# Substitutions in a nanobody against a RidA family protein

Our target was a RidA family protein from Paracoccaceae.

Target sequence: MTKTMNPKIETYSSNRPWEVTHRHSRGVSYGGIFETCLTSPSNPDGTIIGKGDLYAQTVRCYEIILETMKTAGYTPEDLVRCDVWLLDTAQYEIAARAHRDMVPETIRPVLSFIGCANFWHPDILVEVSVRAFR

Starting nanobody, numbered sequentially rather than by an antibody scheme: QVQLQESGGGLVQAGGSLRLSCAASGITSSVRKVAWYRQTPGKQRERIAIIYPGGYAEYVDSVKGRFTISRDDAKNTMYLQMNSLIPEDTAVYYCNLILTNSVSTDSFWGRGTQVTVSS

Predicted structure:
Amino acid sequence: MTKTMNPKIETYSSNRPWEVTHRHSRGVSYGGIFETCLTSPSNPDGTIIGKGDLYAQTVRCYEIILETMKTAGYTPEDLVRCDVWLLDTAQYEIAARAHRDMVPETIRPVLSFIGCANFWHPDILVEVSVRAFR
Amino acid sequence: QVQLQESGGGLVQAGGSLRLSCAASGITSSVRKVAWYRQTPGKQRERIAIIYPGGYAEYVDSVKGRFTISRDDAKNTMYLQMNSLIPEDTAVYYCNLILTNSVSTDSFWGRGTQVTVSS
Repeated sequence: MTKTMNPKIETYSSNRPWEVTHRHSRGVSYGGIFETCLTSPSNPDGTIIGKGDLYAQTVRCYEIILETMKTAGYTPEDLVRCDVWLLDTAQYEIAARAHRDMVPETIRPVLSFIGCANFWHPDILVEVSVRAFR
Repeated sequence: QVQLQESGGGLVQAGGSLRLSCAASGITSSVRKVAWYRQTPGKQRERIAIIYPGGYAEYVDSVKGRFTISRDDAKNTMYLQMNSLIPEDTAVYYCNLILTNSVSTDSFWGRGTQVTVSS
């Protein structure tokens, strides 16, 4: 069966294995909007980095997101929303420091720290999703 | 220990170009911001360009379009390409390396290099 992809939607990959396995994109753009799903702190081969290190994991999430944004033609100036999902919201200041280190100081997206019960991998402490607009 | 060594400064005629380099040694952190500052006598040191860990760069208006900050992480070297120089660009230029982790931000400075733009 052949399906026609909606030409108004562009999709972007971070080349992680689950994007193929689960048939999803790292990011999509449409109508000037760019957004990602929750992004895990991974290597390209799918392994999770920074076990026990919330700061390093948050930095990695942002690295993947910013690389994908660049591929899609977006810059950090276009960020409007960052959602940071944490196993332990008591640790939120560590993730916030990573946010401040990765996002230019003049850029003020809405920013939320959200607690969750689990992630799909036991070593994951944090995942991040963003939305950008230009 | 982190050490920064700047090069590429000097005397240049207005309209000319210079490329500043800043070689870093002793870096142990992977999260890095790189900035260039300049200072004229009697004024505060001004940040004129910064490049963030993801490669996005910002510039002050007075140099935007004329200066380009870049880095080569494999060589631990940072650059400032300065084009279309004007006498007002005359200053001591400093490279600044900012290394961050979960608990600290450490800032390292070069000794500065003089740029003099003659009219």

Every structure and binding outcome here was computed, not measured.

## 1. Asn101 to Ser and Ser104 to Pro

The first mutant changed Asn101 to Ser and Ser104 to Pro in CDR3, the nanobody's third binding loop. Predicted binding was far weaker than for the starting design, which remained our baseline. Both original residues had grazed the target's Arg97, and Asn101 also its Tyr55, yet the mutant could not be placed reliably. Proline restricts the backbone and may have distorted the loop.

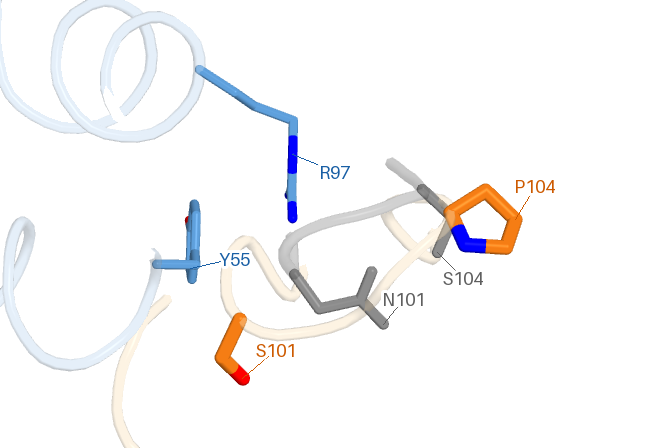
Asn101 to Ser and Ser104 to Pro, with old side chains gray, new ones orange, and target Tyr55 and Arg97 blue. Dashes in these pictures mark polar contacts in a single prediction; the text follows the consensus of the predictions, so the two can differ.

## 2. Thr100 to Gly

Changing Thr100 to Gly, also in CDR3, made the modelled interaction much stronger and gave us a new baseline. Threonine had hydrogen-bonded to the target's Tyr55 and Asp101, whereas glycine only brushed them. But consider the neighbours: binder Ser102 gained a hydrogen bond to target Asp53, and binder Thr105 now bonded to and rested against target Asp101. A smaller, more flexible residue probably let the loop settle, outweighing a lost bond between binder Glu58 and target Thr106.

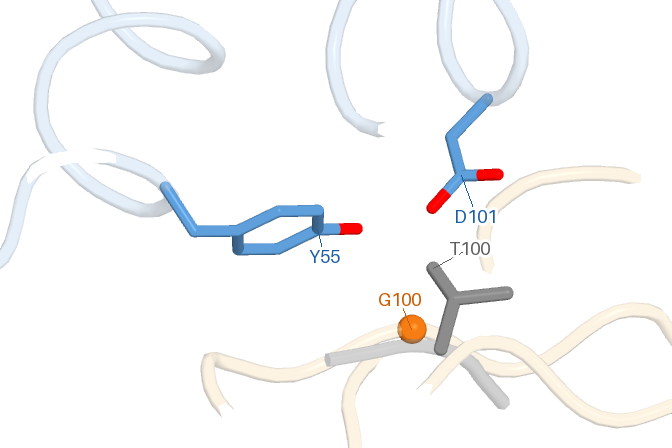
Thr100 to Gly beside target Tyr55 and Asp101.

## 3. Asn101 to Ser and Val103 to Lys

Next came Asn101 to Ser with Val103 to Lys. Predicted affinity was higher, and both were carried forward. The local contacts did not explain why: position 101 kept its backbone hydrogen bond to target Arg97, and position 103 still only skimmed that residue. Farther away, binder Tyr52 and Glu58 gained hydrogen bonds to target Glu105 and Thr106, respectively.

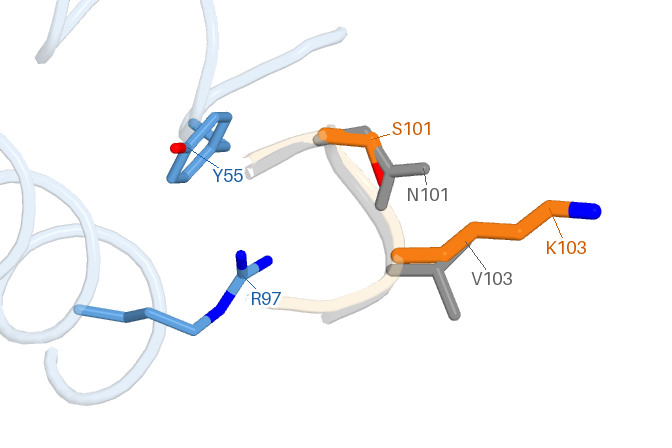
Asn101 to Ser and Val103 to Lys near target Tyr55 and Arg97.

## 4. Ser101 to Phe and Ser102 to Tyr

With Ser101 to Phe and Ser102 to Tyr, the nanobody scored far below the baseline. Both serines had hydrogen-bonded to target Arg97 through their backbones, and the mutant had no dependable binding position. Two aromatic rings may have been too bulky for a stretch of CDR3 that approached the target so closely.

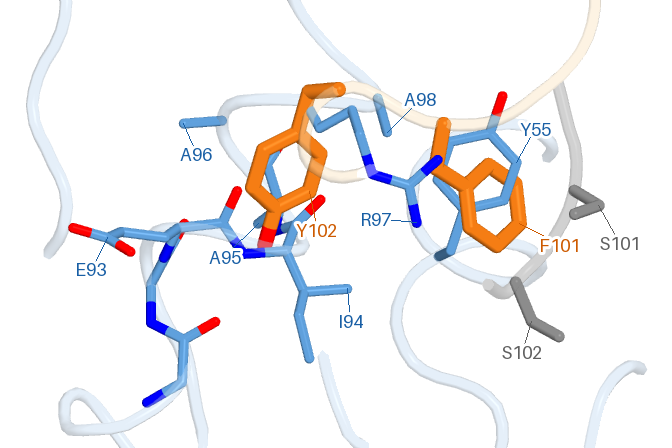
Ser101 to Phe and Ser102 to Tyr, overlaid on the baseline pose, with target Tyr55 and Gln91 through Ala98.

## 5. Pro53 to Trp and Tyr56 to Gln

In CDR2, Pro53 to Trp was paired with Tyr56 to Gln. Predicted affinity was much lower, so the baseline stood. Proline had rested on target Met102, and tryptophan additionally reached the helix bearing Glu63, Leu66 and Glu67. Glutamine kept tyrosine's contact with target Pro76 and hydrogen bond to Glu77, but lost its packing against Thr75, Glu77 and Pro104. Binder Tyr52 also lost its bond to target Glu105. A wider reach at one position did not ensure a better interface.

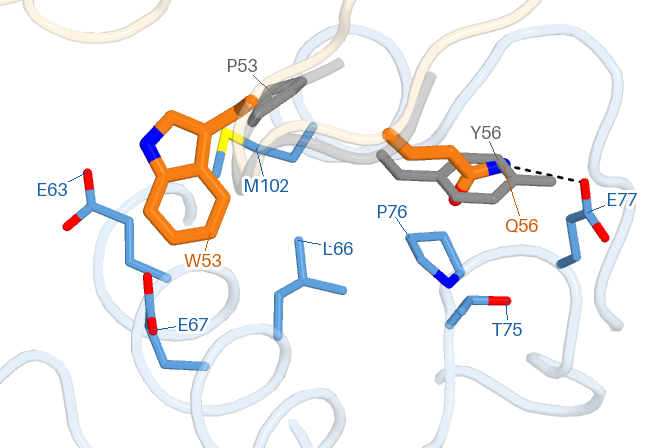
Pro53 to Trp and Tyr56 to Gln among target Glu63, Leu66, Glu67, Thr75 through Glu77, and Met102.

## 6. Lys33 to Ile and Gly100 to Ser

This mutant combined Lys33 to Ile in CDR1 with Gly100 to Ser in CDR3. The modelled interaction got much weaker, and neither was kept. Isoleucine still lay against target Asp101, but could not replace lysine's salt bridge to Glu105 or its hydrogen bond to the Arg100 backbone. Serine bonded to target Asp101, as threonine once had. Meanwhile, binder Arg32 lost its hold on target Tyr55, Val59 and Asp101, although binder Val31 and Tyr52 gained contacts. Either substitution could have been responsible.

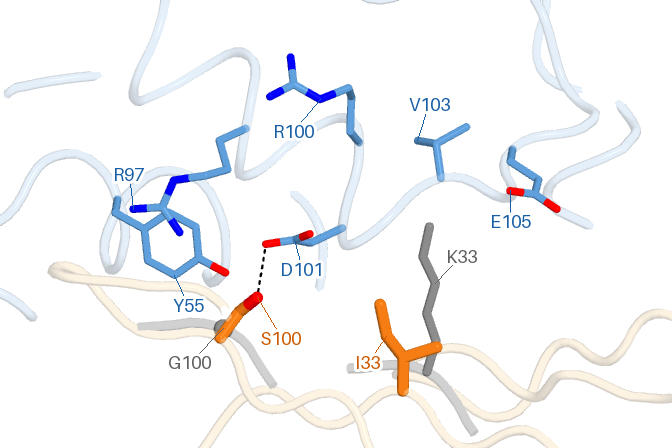
Lys33 to Ile and Gly100 to Ser with target Tyr55, Arg100, Asp101 and Glu105.

## 7. Gly54 to Val and Gly55 to Asp

Together, Gly54 to Val and Gly55 to Asp in CDR2 were expected to enhance affinity, and they entered the baseline. Gly54 had scarcely reached target Lys70, while valine settled against the target's Leu66 and Glu67. Asp55 lightly touched target Lys70, where glycine had made no lasting contact. The bond from binder Glu58 to target Thr106 disappeared. Valine's new nonpolar packing was a plausible source of the gain, though it was never tested alone.

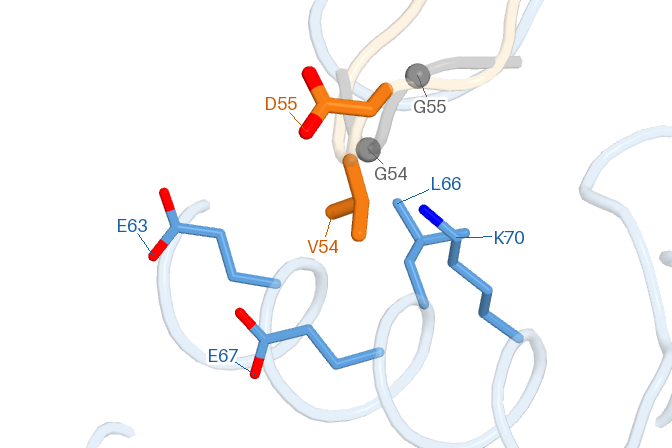
Gly54 to Val and Gly55 to Asp beside target Glu63, Leu66, Glu67 and Lys70.

## 8. Pro53 to Val, Tyr56 to Phe, Glu58 to Asp and Gly100 to Lys

Here Pro53 to Val, Tyr56 to Phe, Glu58 to Asp and Gly100 to Lys arrived together. The mutant scored far below the baseline and was dropped. Previously, Pro53 had leaned on target Met102, Tyr56 had covered target Thr75 through Glu77, and Glu58 had sat near that same glutamate. Now no convincing complex emerged. A long lysine where glycine had helped was one suspect, but the CDR2 substitutions could also have mattered.

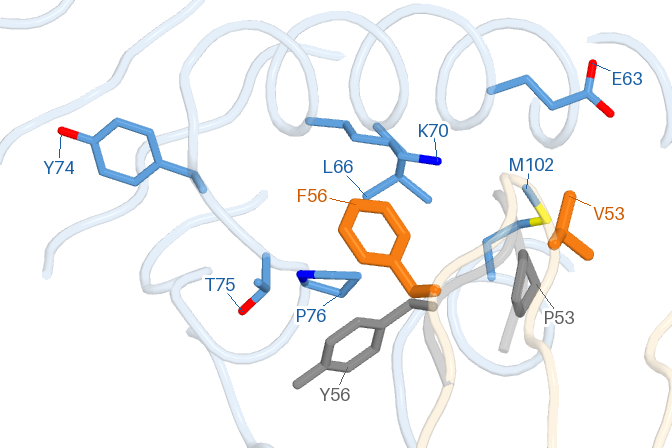
Pro53 to Val and Tyr56 to Phe with target Leu66, Thr75, Pro76 and Met102.

## 9. Thr28 to Ile and Ser107 to Glu

Thr28 to Ile in CDR1 and Ser107 to Glu in CDR3 left predicted affinity essentially unchanged, and the baseline stayed as it was. Neither position made a persistent contact with the target before or after, which probably explained the indifference.

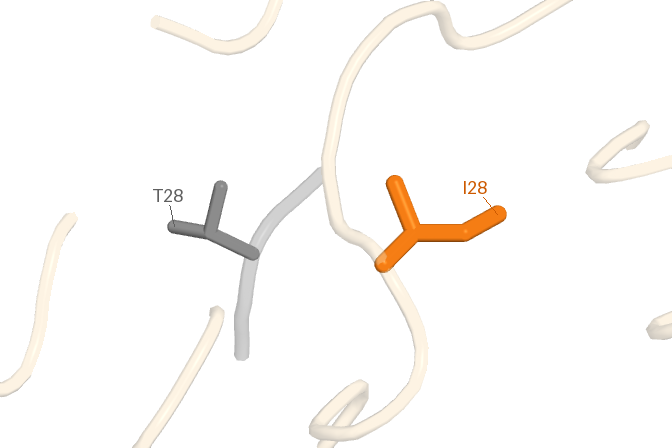
Thr28 to Ile, with the old binder overlaid on the new pose and no target residue near enough to draw.

## 10. Tyr56 to Asn

On its own, Tyr56 to Asn made predicted binding weaker and was not retained. The tyrosine ring had spanned the target's Thr75, Pro76 and Glu77, while asparagine reached only Pro76. New hydrogen bonds appeared from binder Lys33 to the backbone of target Val103, and from the backbone of binder Val54 to target Lys70. Apparently they could not repay the lost packing.

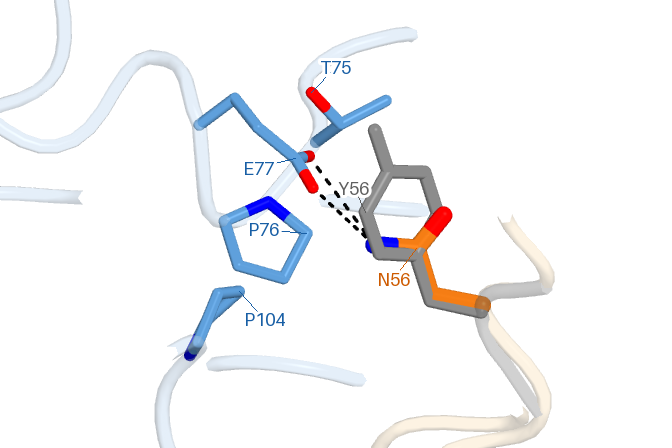
Tyr56 to Asn facing target Thr75, Pro76, Glu77 and Pro104.

## 11. Thr28 to Ile, Glu58 to Lys, Leu99 to Val and Ser107 to Glu

Thr28 to Ile and Ser107 to Glu returned, now with Glu58 to Lys and Leu99 to Val. This mutant scored above the baseline and replaced it. Glu58 had held a negative charge near target Glu77, and lysine turned that likely repulsion into a salt bridge. Binder Lys33 also gained a hydrogen bond to the backbone of target Val103.

The other substituted positions had no sustained target contact, and the returning pair had already looked neutral. Charge reversal was therefore the likeliest explanation, though an indirect effect of Val99 remained possible.

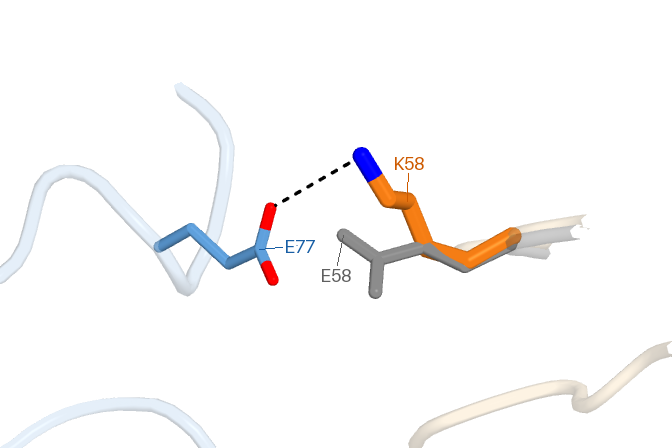
Glu58 to Lys opposite target Glu77.

## 12. Val54 to Gly, Asp55 to Tyr, Tyr56 to Leu and Ser104 to Asn

The combination of Val54 to Gly, Asp55 to Tyr, Tyr56 to Leu and Ser104 to Asn was expected to reduce affinity sharply, and was set aside. In the baseline, Val54 and Tyr56 had covered the target patches around Leu66 and Pro76, Asp55 had grazed target Lys70, and the Ser104 backbone had bonded to target Arg97. The mutant's placement was uncertain, perhaps because it disturbed both CDR2 packing sites at once.

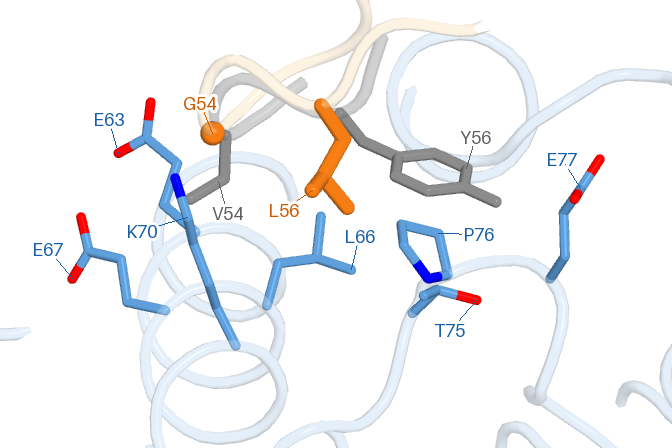
Val54 to Gly and Tyr56 to Leu, overlaid on the baseline pose, near target Leu66, Glu67 and Thr75 through Glu77.

## 13. Tyr56 to Leu

What about Tyr56 to Leu alone? Predicted affinity was lower, so tyrosine stayed. Leucine retained only the contact with target Pro76, giving up the packing on Thr75 and Glu77 and the hydrogen bond to Glu77. Binder Arg32 also lost its contacts, while binder Val31 met target Val59. Since polar asparagine and nonpolar leucine both fell short, the broad ring probably mattered more than hydrophobicity itself.

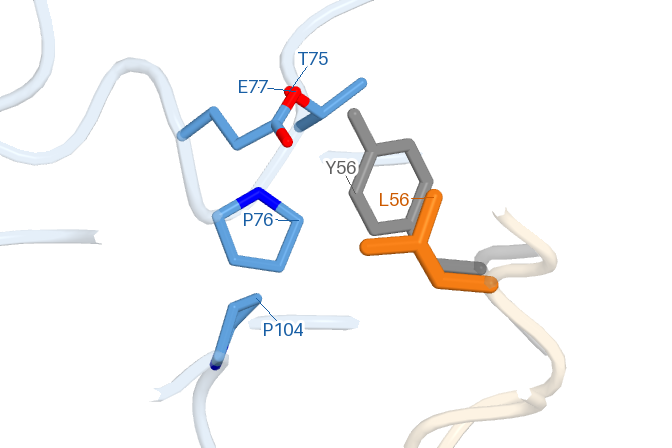
Tyr56 to Leu beside target Thr75, Pro76, Glu77 and Pro104.

## 14. Tyr52 to Lys and Ser102 to Phe

After Tyr52 to Lys in CDR2 and Ser102 to Phe in CDR3, the modelled interaction got far weaker, and the baseline held. Tyr52 had lain against target Pro104 and Glu105, hydrogen-bonding to the latter, while Ser102 had bonded to target Asp53 and Arg97. Lysine might seem a natural partner for glutamate, yet no reliable arrangement was found. Losing the ring, crowding CDR3, or both could have been the cause.

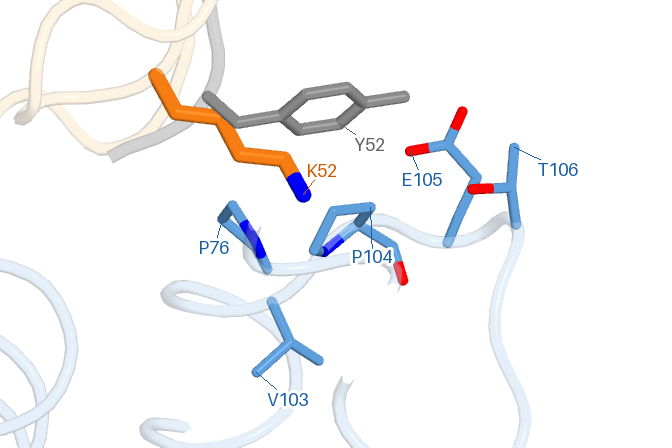
Tyr52 to Lys, overlaid on the baseline pose, with target Pro104, Glu105 and Thr106.

## 15. Lys33 to Arg and Ser102 to Arg

A mutant carrying Lys33 to Arg and Ser102 to Arg scored below the baseline and went no further. Arg33 preserved the bonds to the backbones of target Arg100 and Val103, trading packing on Asp101 for a salt bridge to Glu105. Arg102 kept its backbone bond to target Arg97 and gained a bond to the backbone of target Gly52, but merely lay against Asp53, where serine had hydrogen-bonded. These exchanges did not clearly explain the decline.

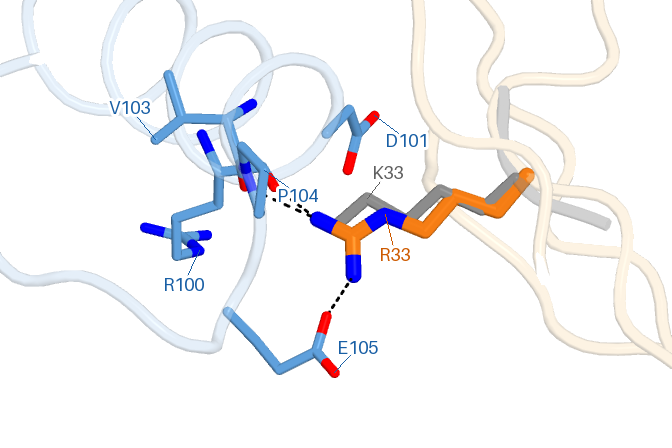
Lys33 to Arg near target Arg100, Asp101 and Val103 through Glu105.

## 16. Tyr52 to Pro

With Tyr52 to Pro, predicted binding was much weaker, and the substitution was discarded. Proline could supply neither the ring that had covered target Pro104 and Glu105 nor a hydroxyl for hydrogen bonding, and the nanobody found no trustworthy fit. A second proline beside binder Pro53 may also have bent CDR2.

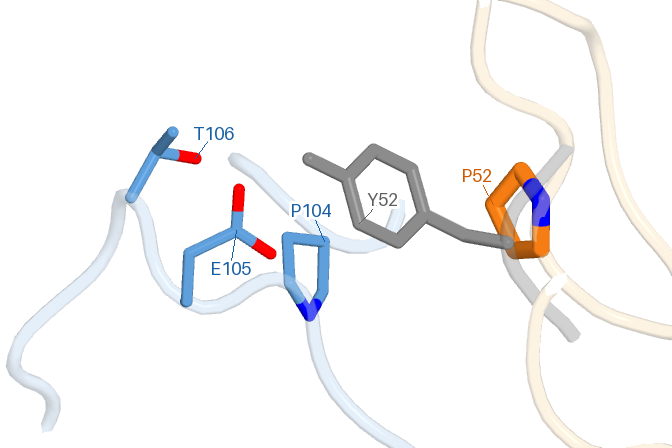
Tyr52 to Pro, overlaid on the baseline pose, beside target Pro104, Glu105 and Thr106.

## What the predictions favored

The best design overall was mutant 11, whose confidently modelled interface scored far above the start. It accumulated the substitutions of mutants 2, 3, 7 and 11.

Final sequence: QVQLQESGGGLVQAGGSLRLSCAASGIISSVRKVAWYRQTPGKQRERIAIIYPVDYAKYVDSVKGRFTISRDDAKNTMYLQMNSLIPEDTAVYYCNLIVGSSKSTDEFWGRGTQVTVSS

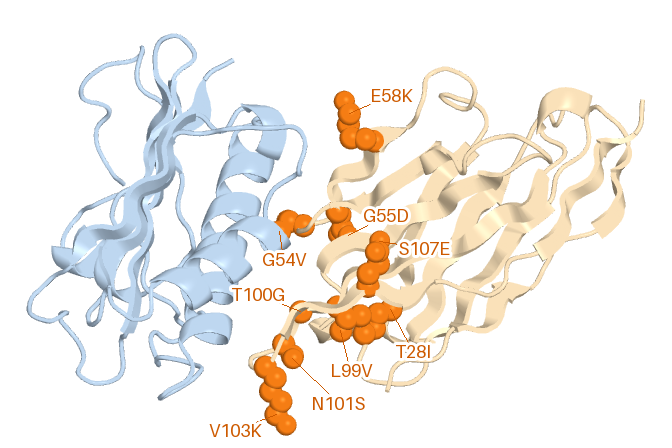
The final complex, with the target pale blue, the binder pale orange, and side chains that differ from the start as orange spheres.

So what did this target want? In CDR2, the predictions favored tyrosine at 52 against the target's Pro104 and Glu105, and at 56 across its Thr75 through Glu77. Between them, compact nonpolar Pro53 and Val54 met target Met102 and Leu66. Positive side chains seemed to suit the acidic surface: binder Lys58 paired with target Glu77, framework Arg47 with target Glu105, and CDR1 Arg32 and Lys33 gathered around target Asp101.

In CDR3, they favored glycine at 100 and small polar residues at 101, 102, 104 and 105, which together hydrogen-bonded to the target's Arg97, Asp53 and Asp101.

They argued most directly against replacing either CDR2 tyrosine with the nonaromatic residues tried. Less certainly, because those substitutions came in groups, they also disfavored bulk at binder positions 53, 101 and 102, proline at 104, loss of lysine at 33, and a negative charge at 58.